# Tuning a nanobody against a phosphopantetheine-binding protein

The target is a phosphopantetheine-binding protein from Dactylosporangium, possibly a single domain of it: MSVDVERDALREELFAMVSRSTGGALESGESFGVATEFPDTGMTSISYLELIDGLETKYGVVVDLESDGLRLTSIDKVVDFLLEQGVAA

The starting binder is a 118-residue nanobody: QVQLVETGGGLVQPGGSLKLSCAASGSTSGIKSMGWYRQAPGKQRELVATMLGGIPLFSEDSVKGRFTISRDNAKNTVYLQMNSLKPEDTAVYYCNALRRGGTIQEYWGQGTQVTVSS

This is the structural model for those sequences.
Amino acid sequence: MSVDVERDALREELFAMVSRSTGGALESGESFGVATEFPDTGMTSISYLELIDGLETKYGVVVDLESDGLRLTSIDKVVDFLLEQGVAA
Amino acid sequence: QVQLVETGGGLVQPGGSLKLSCAASGSTSGIKSMGWYRQAPGKQRELVATMLGGIPLFSEDSVKGRFTISRDNAKNTVYLQMNSLKPEDTAVYYCNALRRGGTIQEYWGQGTQVTVSS
């Protein structure tokens, strides 16, 4: 499986996770894409923490918000973080 | 349980400044977010700013340039520096904390009044 196919698979999974964490308020589209910064979308701290919990549960990663937080502010940044942790789609 | 105590509210003239403080006590291990919401008369409570780990989150651009949020993790205290205050900033300001345990737990302070008037 090519890296581009793996990245697209992770993007789709992460869009779904963000949708669930935000109760459907953030969906992939023209206003919310892979580079959109979560802080600029009105994402709440609760939704953000639910997303982080979801990452740890689904992918088996450990997130330290103090040291990792700025690397987790968009879909593509999260994809990069997961790939660096050895996660495969 | 987590207890949140706000201080620093008061009456100030337009253009003035206030610094709010909120200290957390009790089971503070696991607090991942501390911040501020406000509720003006006749309006719903709204986010002002919160610090999630190292990430500041603000409700709107209009407060982002005037307000600064900071956190002293050793004291479990969050601060809101409010500059260039306007009458529309008049509200009760509530401290909020999110604690991560088995589930995400949310805590609220009792609130502190900020009044911006001549």

The site is mostly helical. It includes the target's hydrophobic Pro39, Ile46, Tyr48, Leu49 and Leu65, its polar Ser45, and its acidic Glu50, Asp53 and Glu66. The nanobody approaches with Lys32 and Ser33 from CDR1; Leu52, Ile55 and Leu57 from CDR2; and Leu98, Arg100 and Ile104 from CDR3.

None of these binders has been made or tested, so every structure and outcome is computed. Each variant is compared with its parent, the best design so far. Numbering is sequential along each chain, not by an antibody scheme, and residues belong to the binder unless marked as the target's.

## Variant 1

What do Ser33→Thr and Leu98→Phe do to binding?

Prediction: They greatly impair it. In the parent, Ser33 hydrogen-bonds to target Ser45, and Leu98 rests against target Ser45, Ile46 and Leu49. The variant yields no reliable bound structure, so crowding by the larger side chains is only a guess.

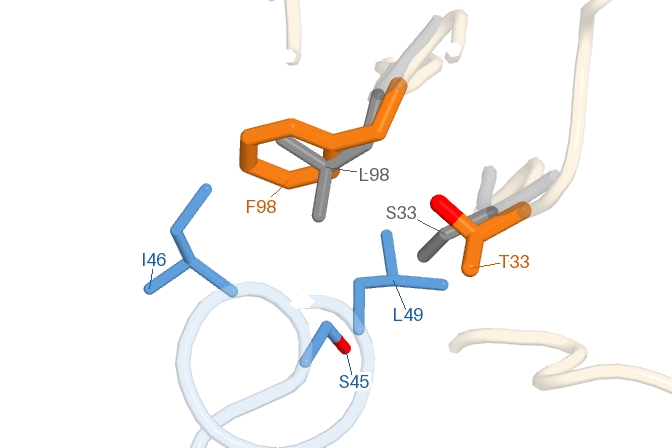
Leu98→Phe and Ser33→Thr near target Ser45, Ile46 and Leu49, with old side chains in gray, new ones in orange and target residues in blue. Each close-up shows one of several predicted models, with close polar atoms joined by dashes; the description keeps to bonds found in a majority of the models.

## Variant 2

If you try Gly53→Lys and Leu98→Ile, what would you anticipate?

Prediction: A decline. Ile98 keeps target Leu49 but loses target Ser45 and Ile46, perhaps because it branches closer to the backbone. In CDR2, Lys53 leans on target Glu66, which glycine only grazed, while Leu52 leaves target Leu65.

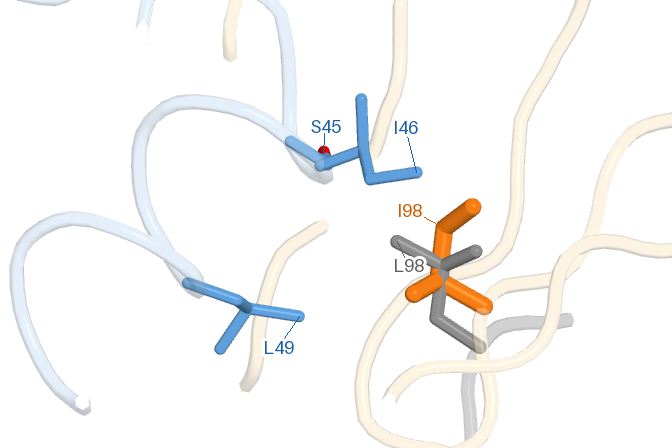
Leu98→Ile beside target Ser45, Ile46 and Leu49.

## Variant 3

Should you expect Ser33→His and Arg100→Pro to boost binding?

Prediction: No, expect a steep decline. The changes remove the hydroxyl that bonds to target Ser45 and the charge that pairs with target Asp53 and Glu56. Proline may also distort CDR3, but no dependable pose emerges to show this.

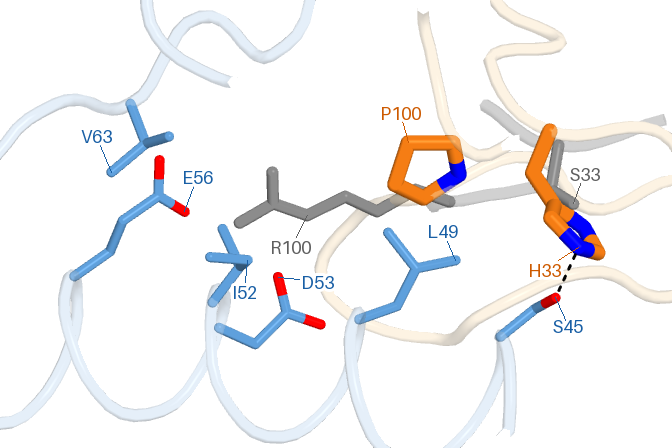
Arg100→Pro and Ser33→His with target Ser45, Leu49, Asp53 and Glu56.

## Variant 4

Does binding rise after Leu57→Thr and Arg100→Lys?

Prediction: No, it falls. Leu57 covers target Pro39, Ser45 and Tyr48, whereas the shorter threonine holds no lasting contact. Lys100 keeps the salt bridge to target Asp53 but not the one to target Glu56. Either loss could contribute.

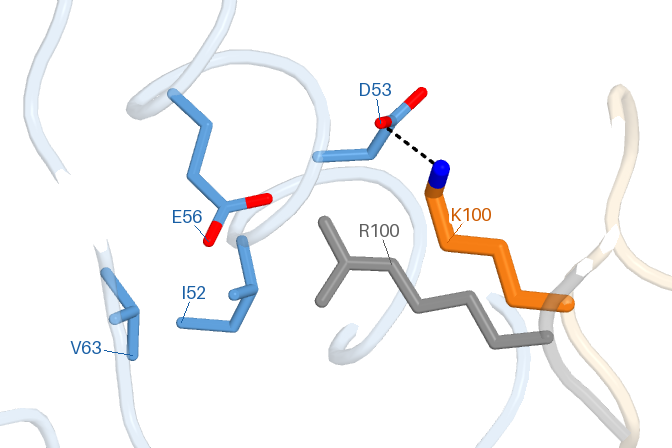
Arg100→Lys near target Asp53 and Glu56.

## Variant 5

How do Arg100→Leu and Gly101→Arg affect binding?

Prediction: They enhance it, and this variant becomes the parent. Leu100 gives up arginine's salt bridges to lie against target Leu49 and Asp53, suggesting that hydrophobic cover can replace exposed charge pairs here. Position 101 has no stable contact before or after, though its change may still matter. In CDR2, Gly54 gains a backbone hydrogen bond with target Leu65.

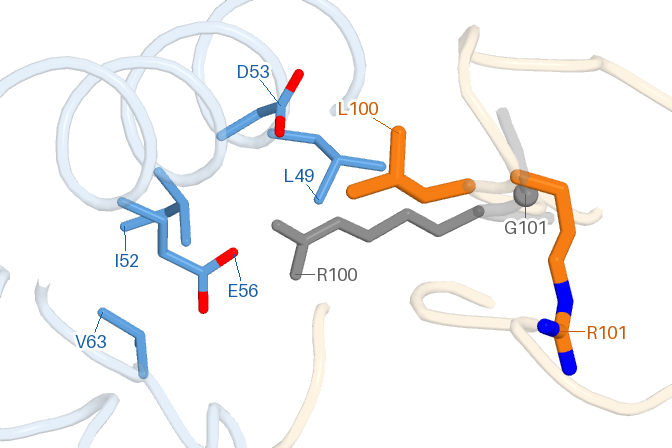
Arg100→Leu and Gly101→Arg near target Leu49, Asp53 and Glu56.

## Variant 6

What would you anticipate from Leu57→Met and Leu100→Tyr?

Prediction: A large decline. Met57 retains target Tyr48 but lets go of target Pro39 and Ser45. Tyr100 trades leucine's packing for a hydrogen bond to target Asp53, and the Gly54 backbone bond disappears. The new polar contact seems poor compensation.

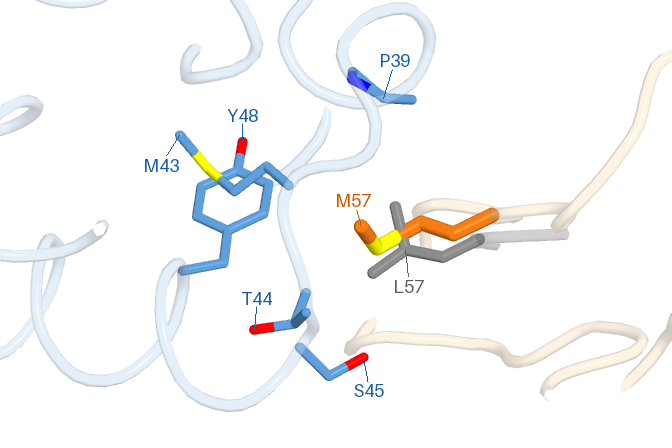
Leu57→Met near target Pro39, Ser45 and Tyr48.

## Variant 7

Are Lys32→Val and Glu106→Val likely to boost binding?

Prediction: No, expect a sharp drop. Local contacts explain little: position 32 still meets target Leu49, and position 106 still only brushes target Ile46. The cost may lie elsewhere. Despite some new contacts, Leu98 leaves target Leu49, Gly54 loses its backbone bond, and framework Asn73 loses a hydrogen bond to target Glu66.

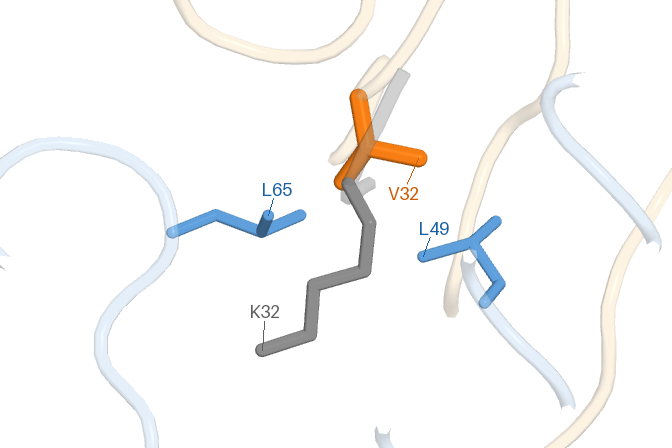
Lys32→Val beside target Leu49 and Leu65.

## Variant 8

Does binding rise with Gly53→Val and Leu100→Thr?

Prediction: No, it falls a long way. Val53 presses on target Leu65 and Glu66, but Leu52's packing and Gly54's backbone bond to target Leu65 both vanish. A side chain at 53 may displace the loop. Meanwhile, the small Thr100 hardly reaches target Leu49.

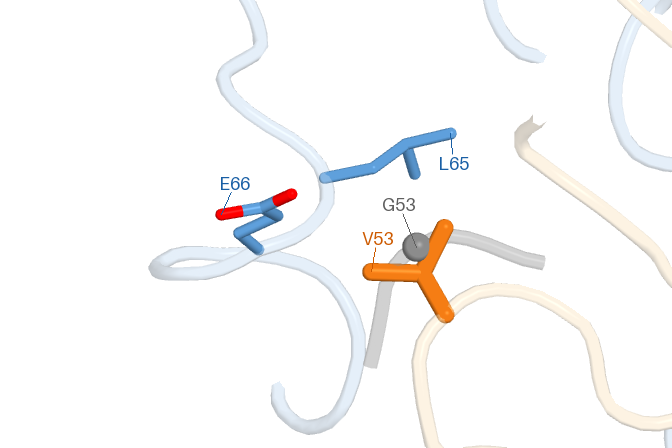
Gly53→Val beside target Leu65 and Glu66.

## Variant 9

What is the effect of Leu57→Thr and Leu100→Met?

Prediction: Binding is badly impaired. Thr57 merely skims target Pro39, giving up leucine's hold on target Ser45 and Tyr48. Met100 keeps target Leu49 but not target Asp53. Ile55 also slips off target Tyr48 and the Gly54 bond breaks, suggesting that CDR2 has shifted.

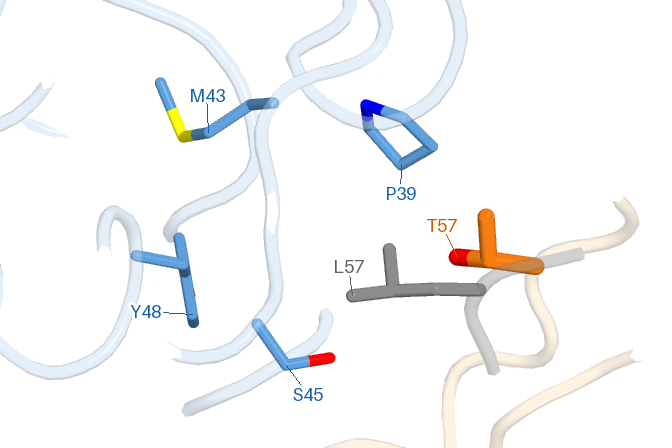
Leu57→Thr near target Pro39, Ser45 and Tyr48.

## Variant 10

If you try Gly54→Ala and Gln105→Glu, what outcome would you expect?

Prediction: An improvement, giving a new parent. Ala54 preserves the backbone bond to target Leu65 and adds packing against target Glu66 and Leu70, although Leu100 drifts off target Leu49. Position 105 stays clear of the target. A methyl group filling spare room is a plausible explanation, but the two changes are not tested separately.

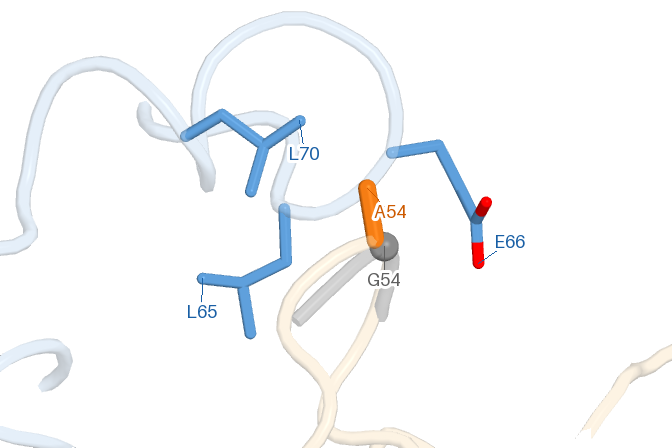
Gly54→Ala beside target Leu65, Glu66 and Leu70.

## Variant 11

Should you expect a boost from Ser33→Ala and Pro56→Ile?

Prediction: Yes, a boost is likely, and both changes are carried forward. The contacts do not readily explain it. Ser33 only grazes target Ser45 in this parent, and Ala33 has no persistent contact. Ile56, like proline, just brushes target Pro39. Leu100 regains target Leu49 while Ala54 leaves target Glu66, so the loops may be settling differently.

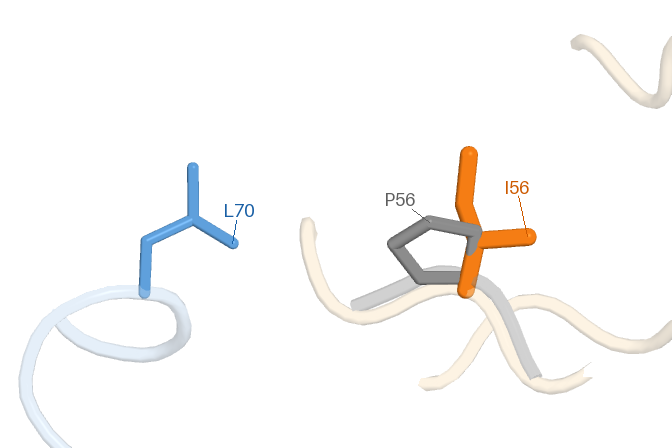
Pro56→Ile shown with target Leu70.

## Variant 12

Does binding rise after Leu52→Met and Leu57→Ser?

Prediction: No, it drops steeply. Met52 keeps leucine's contacts with target Tyr48, Leu49 and Leu65 and adds target Ser45. Ser57, small and polar, abandons target Ser45 and Tyr48 and scarcely meets target Pro39, making it the likelier cause.

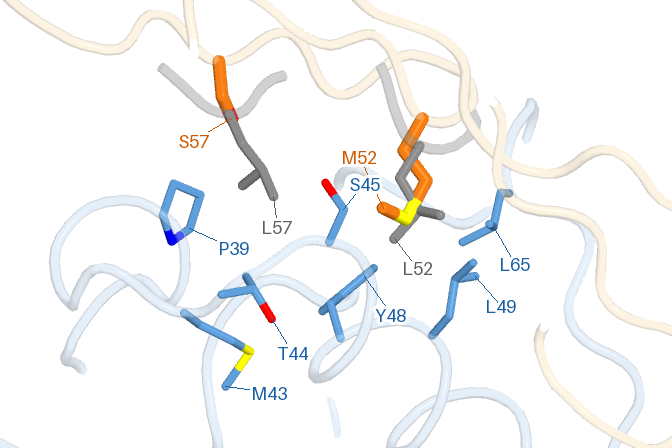
Leu52→Met and Leu57→Ser among target Pro39, Ser45, Tyr48, Leu49 and Leu65.

## Variant 13

What do Leu98→Tyr and Glu106→Phe do to binding?

Prediction: They severely impair it. Tyr98 meets the same target residues as leucine, and Phe106 turns a glancing contact with target Ile46 into real packing. Yet Leu57 loses target Tyr48 and Leu100 loses target Leu49, as if the rings prop the surfaces apart.

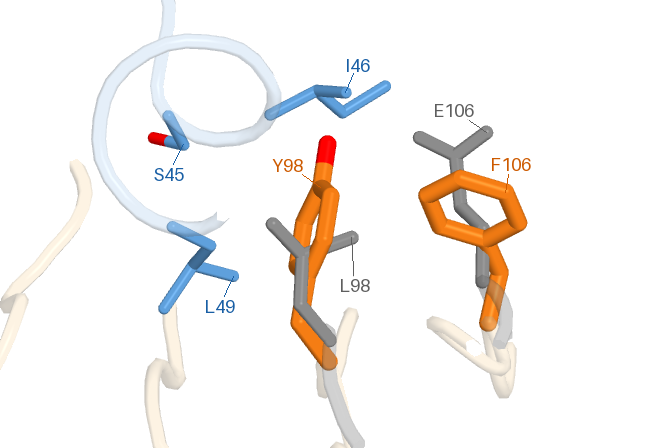
Leu98→Tyr and Glu106→Phe near target Ser45, Ile46 and Leu49.

## Variant 14

What would you anticipate with Gly53→Thr and Glu106→Met?

Prediction: A large decline. Both new side chains tighten faint contacts, Thr53 with target Leu65 and Glu66, and Met106 with target Ile46. However, the hydrogen bonds from Ala54 and Asn73 break, and Leu100 leaves target Leu49. As with valine, filling position 53 may unseat its neighbors.

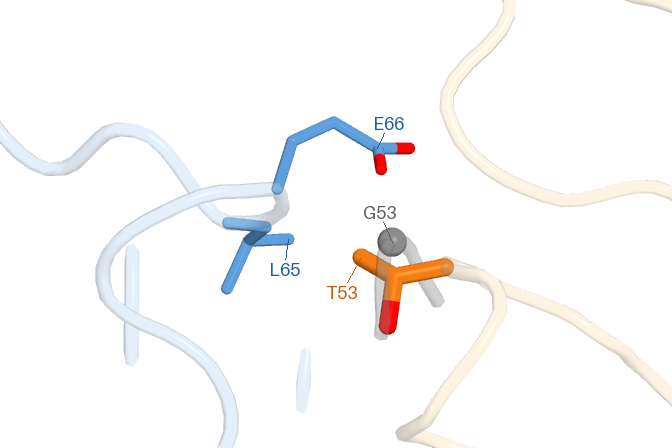
Gly53→Thr beside target Leu65 and Glu66.

## Variant 15

Are Lys32→Trp and Ile55→Leu likely to boost binding?

Prediction: No, expect a major decline. Trp32 reaches beyond target Leu49 to target Leu65. Leu55 keeps target Tyr48 but exchanges target Gly69 for target Leu70 and Thr73. These gains seem to disturb the center, where Leu52 and Leu57 lose target Tyr48 and Leu100 loses target Leu49.

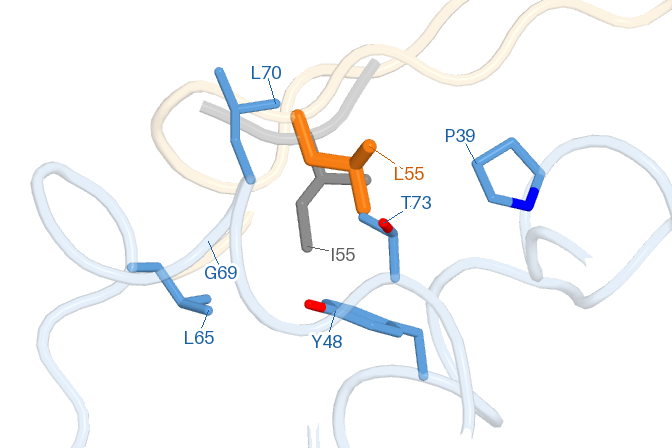
Ile55→Leu among target Tyr48, Gly69, Leu70 and Thr73.

## Variant 16

Does binding rise with Leu52→Lys and Ala54→Arg?

Prediction: No, it falls sharply, and the binder cannot be placed with confidence. In the parent, Leu52 nestles among target Tyr48, Leu49 and Leu65, and Ala54 sits against target Leu70. Long, charged side chains are probably costly to bury there.

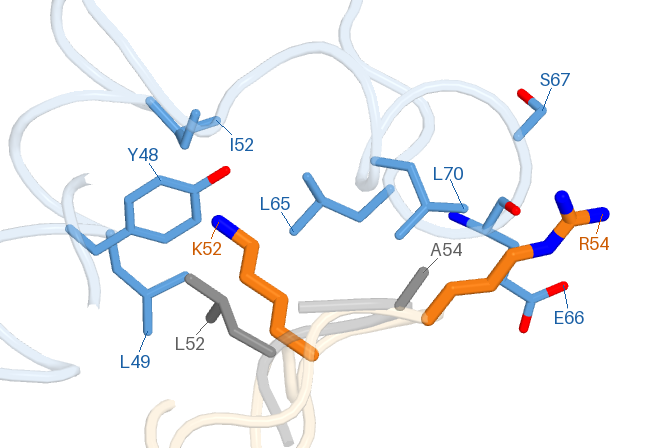
Leu52→Lys and Ala54→Arg near target Tyr48, Leu49, Leu65 and Leu70.

## Variant 17

How do Thr50→Ala and Leu100→Lys affect binding?

Prediction: They impair it. Position 50 only skims target Ser45 either way. Lys100 forms a salt bridge with target Asp53 but uncovers target Leu49, and Asn73 loses its bond to target Glu66. This roughly reverses the trade in variant 5, again suggesting that packing is worth more here than charge.

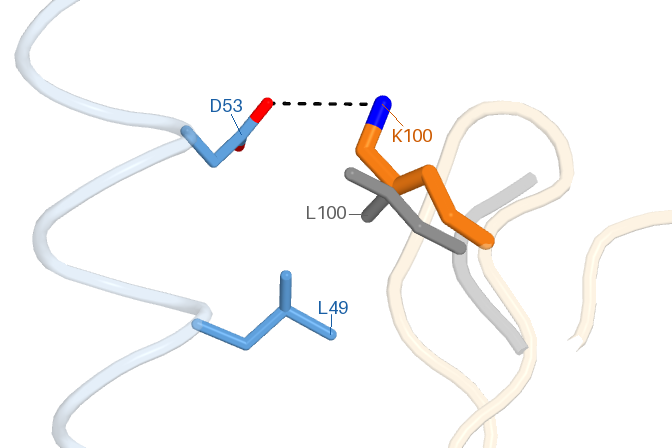
Leu100→Lys beside target Leu49 and Asp53.

## Variant 18

If you try Leu57→Pro and Leu98→Glu, what would you expect?

Prediction: A large decline, with no trustworthy model of the complex. Proline probably lacks leucine's reach toward target Pro39 and Tyr48, and glutamate would bring a charge against the hydrophobic target Ile46 and Leu49.

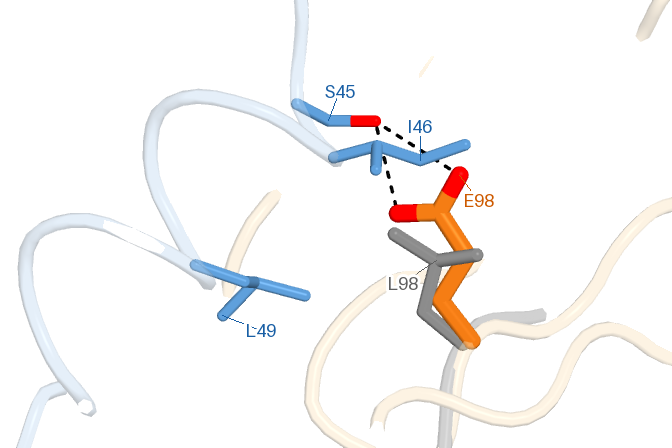
Leu98→Glu near target Ser45, Ile46 and Leu49.

## Variant 19

Should you expect Leu52→Met and Ile55→Ser to boost binding?

Prediction: No, expect a steep fall. Met52 gains target Ser45 but loses target Leu49. Ser55 gives up target Tyr48 and Gly69 for target Leu70, and Ile56 takes over the vacated contacts. This apparent loop rearrangement costs Ala54 its bond to target Leu65 and Leu57 its contact with target Pro39.

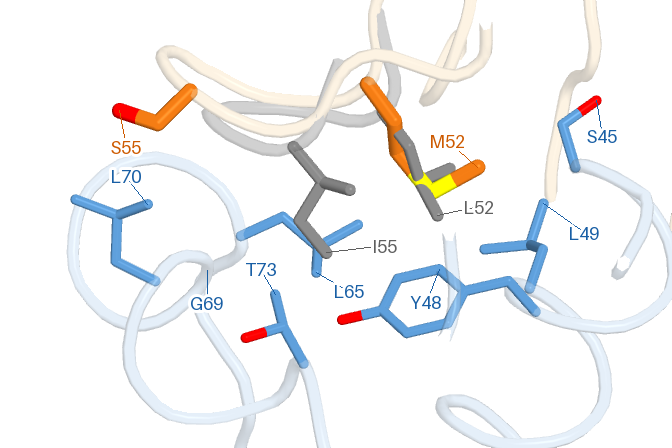
Leu52→Met and Ile55→Ser among target Tyr48, Leu49, Leu65, Gly69 and Leu70.

## The best design

Variant 11 is best overall. It carries Ser33→Ala, Gly54→Ala, Pro56→Ile, Arg100→Leu, Gly101→Arg and Gln105→Glu, and is predicted to bind far better than the start, with a confidently modelled interface.

Its sequence is: QVQLVETGGGLVQPGGSLKLSCAASGSTSGIKAMGWYRQAPGKQRELVATMLGAIILFSEDSVKGRFTISRDNAKNTVYLQMNSLKPEDTAVYYCNALRLRGTIEEYWGQGTQVTVSS

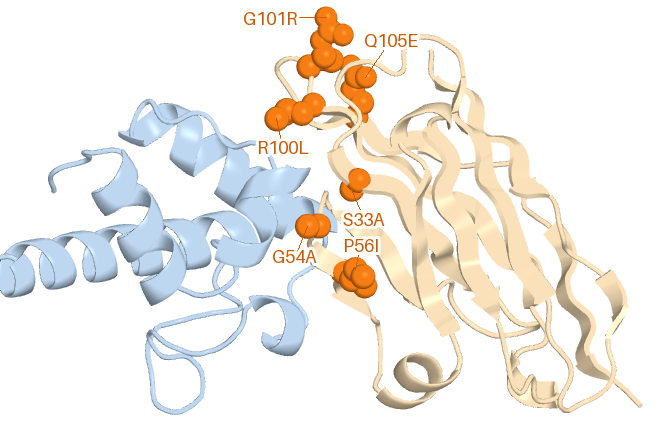
The whole final complex, with the target in pale blue, the binder in pale orange and side chains that differ from the start as orange spheres.

## What this target wants

The predictions favor medium-sized aliphatic side chains around the target's Tyr48 and Leu49. Leu52, Ile55 and Leu57 surround target Tyr48, while Leu52, Leu98, Leu100, Ile104 and Lys32 cover target Leu49. At position 100, designs with leucine fare better than those that pair a charge with target Asp53.

At the edge of the site, they favor glycine at 53 and a small alanine at 54, whose backbone bonds to target Leu65. Target Glu66 takes polar partners from the framework: a salt bridge from Arg71 and a hydrogen bond from Asn73.

They disfavor charges at 52 and 98, aromatic rings at 32, 98 and 100, small polar residues at 55 and 57, and hydrophobic replacements for Glu106. Because changes always come in pairs, each preference is an inference. The broadest lesson is that a new contact seldom helps predicted binding when it displaces the central packing or the backbone bond.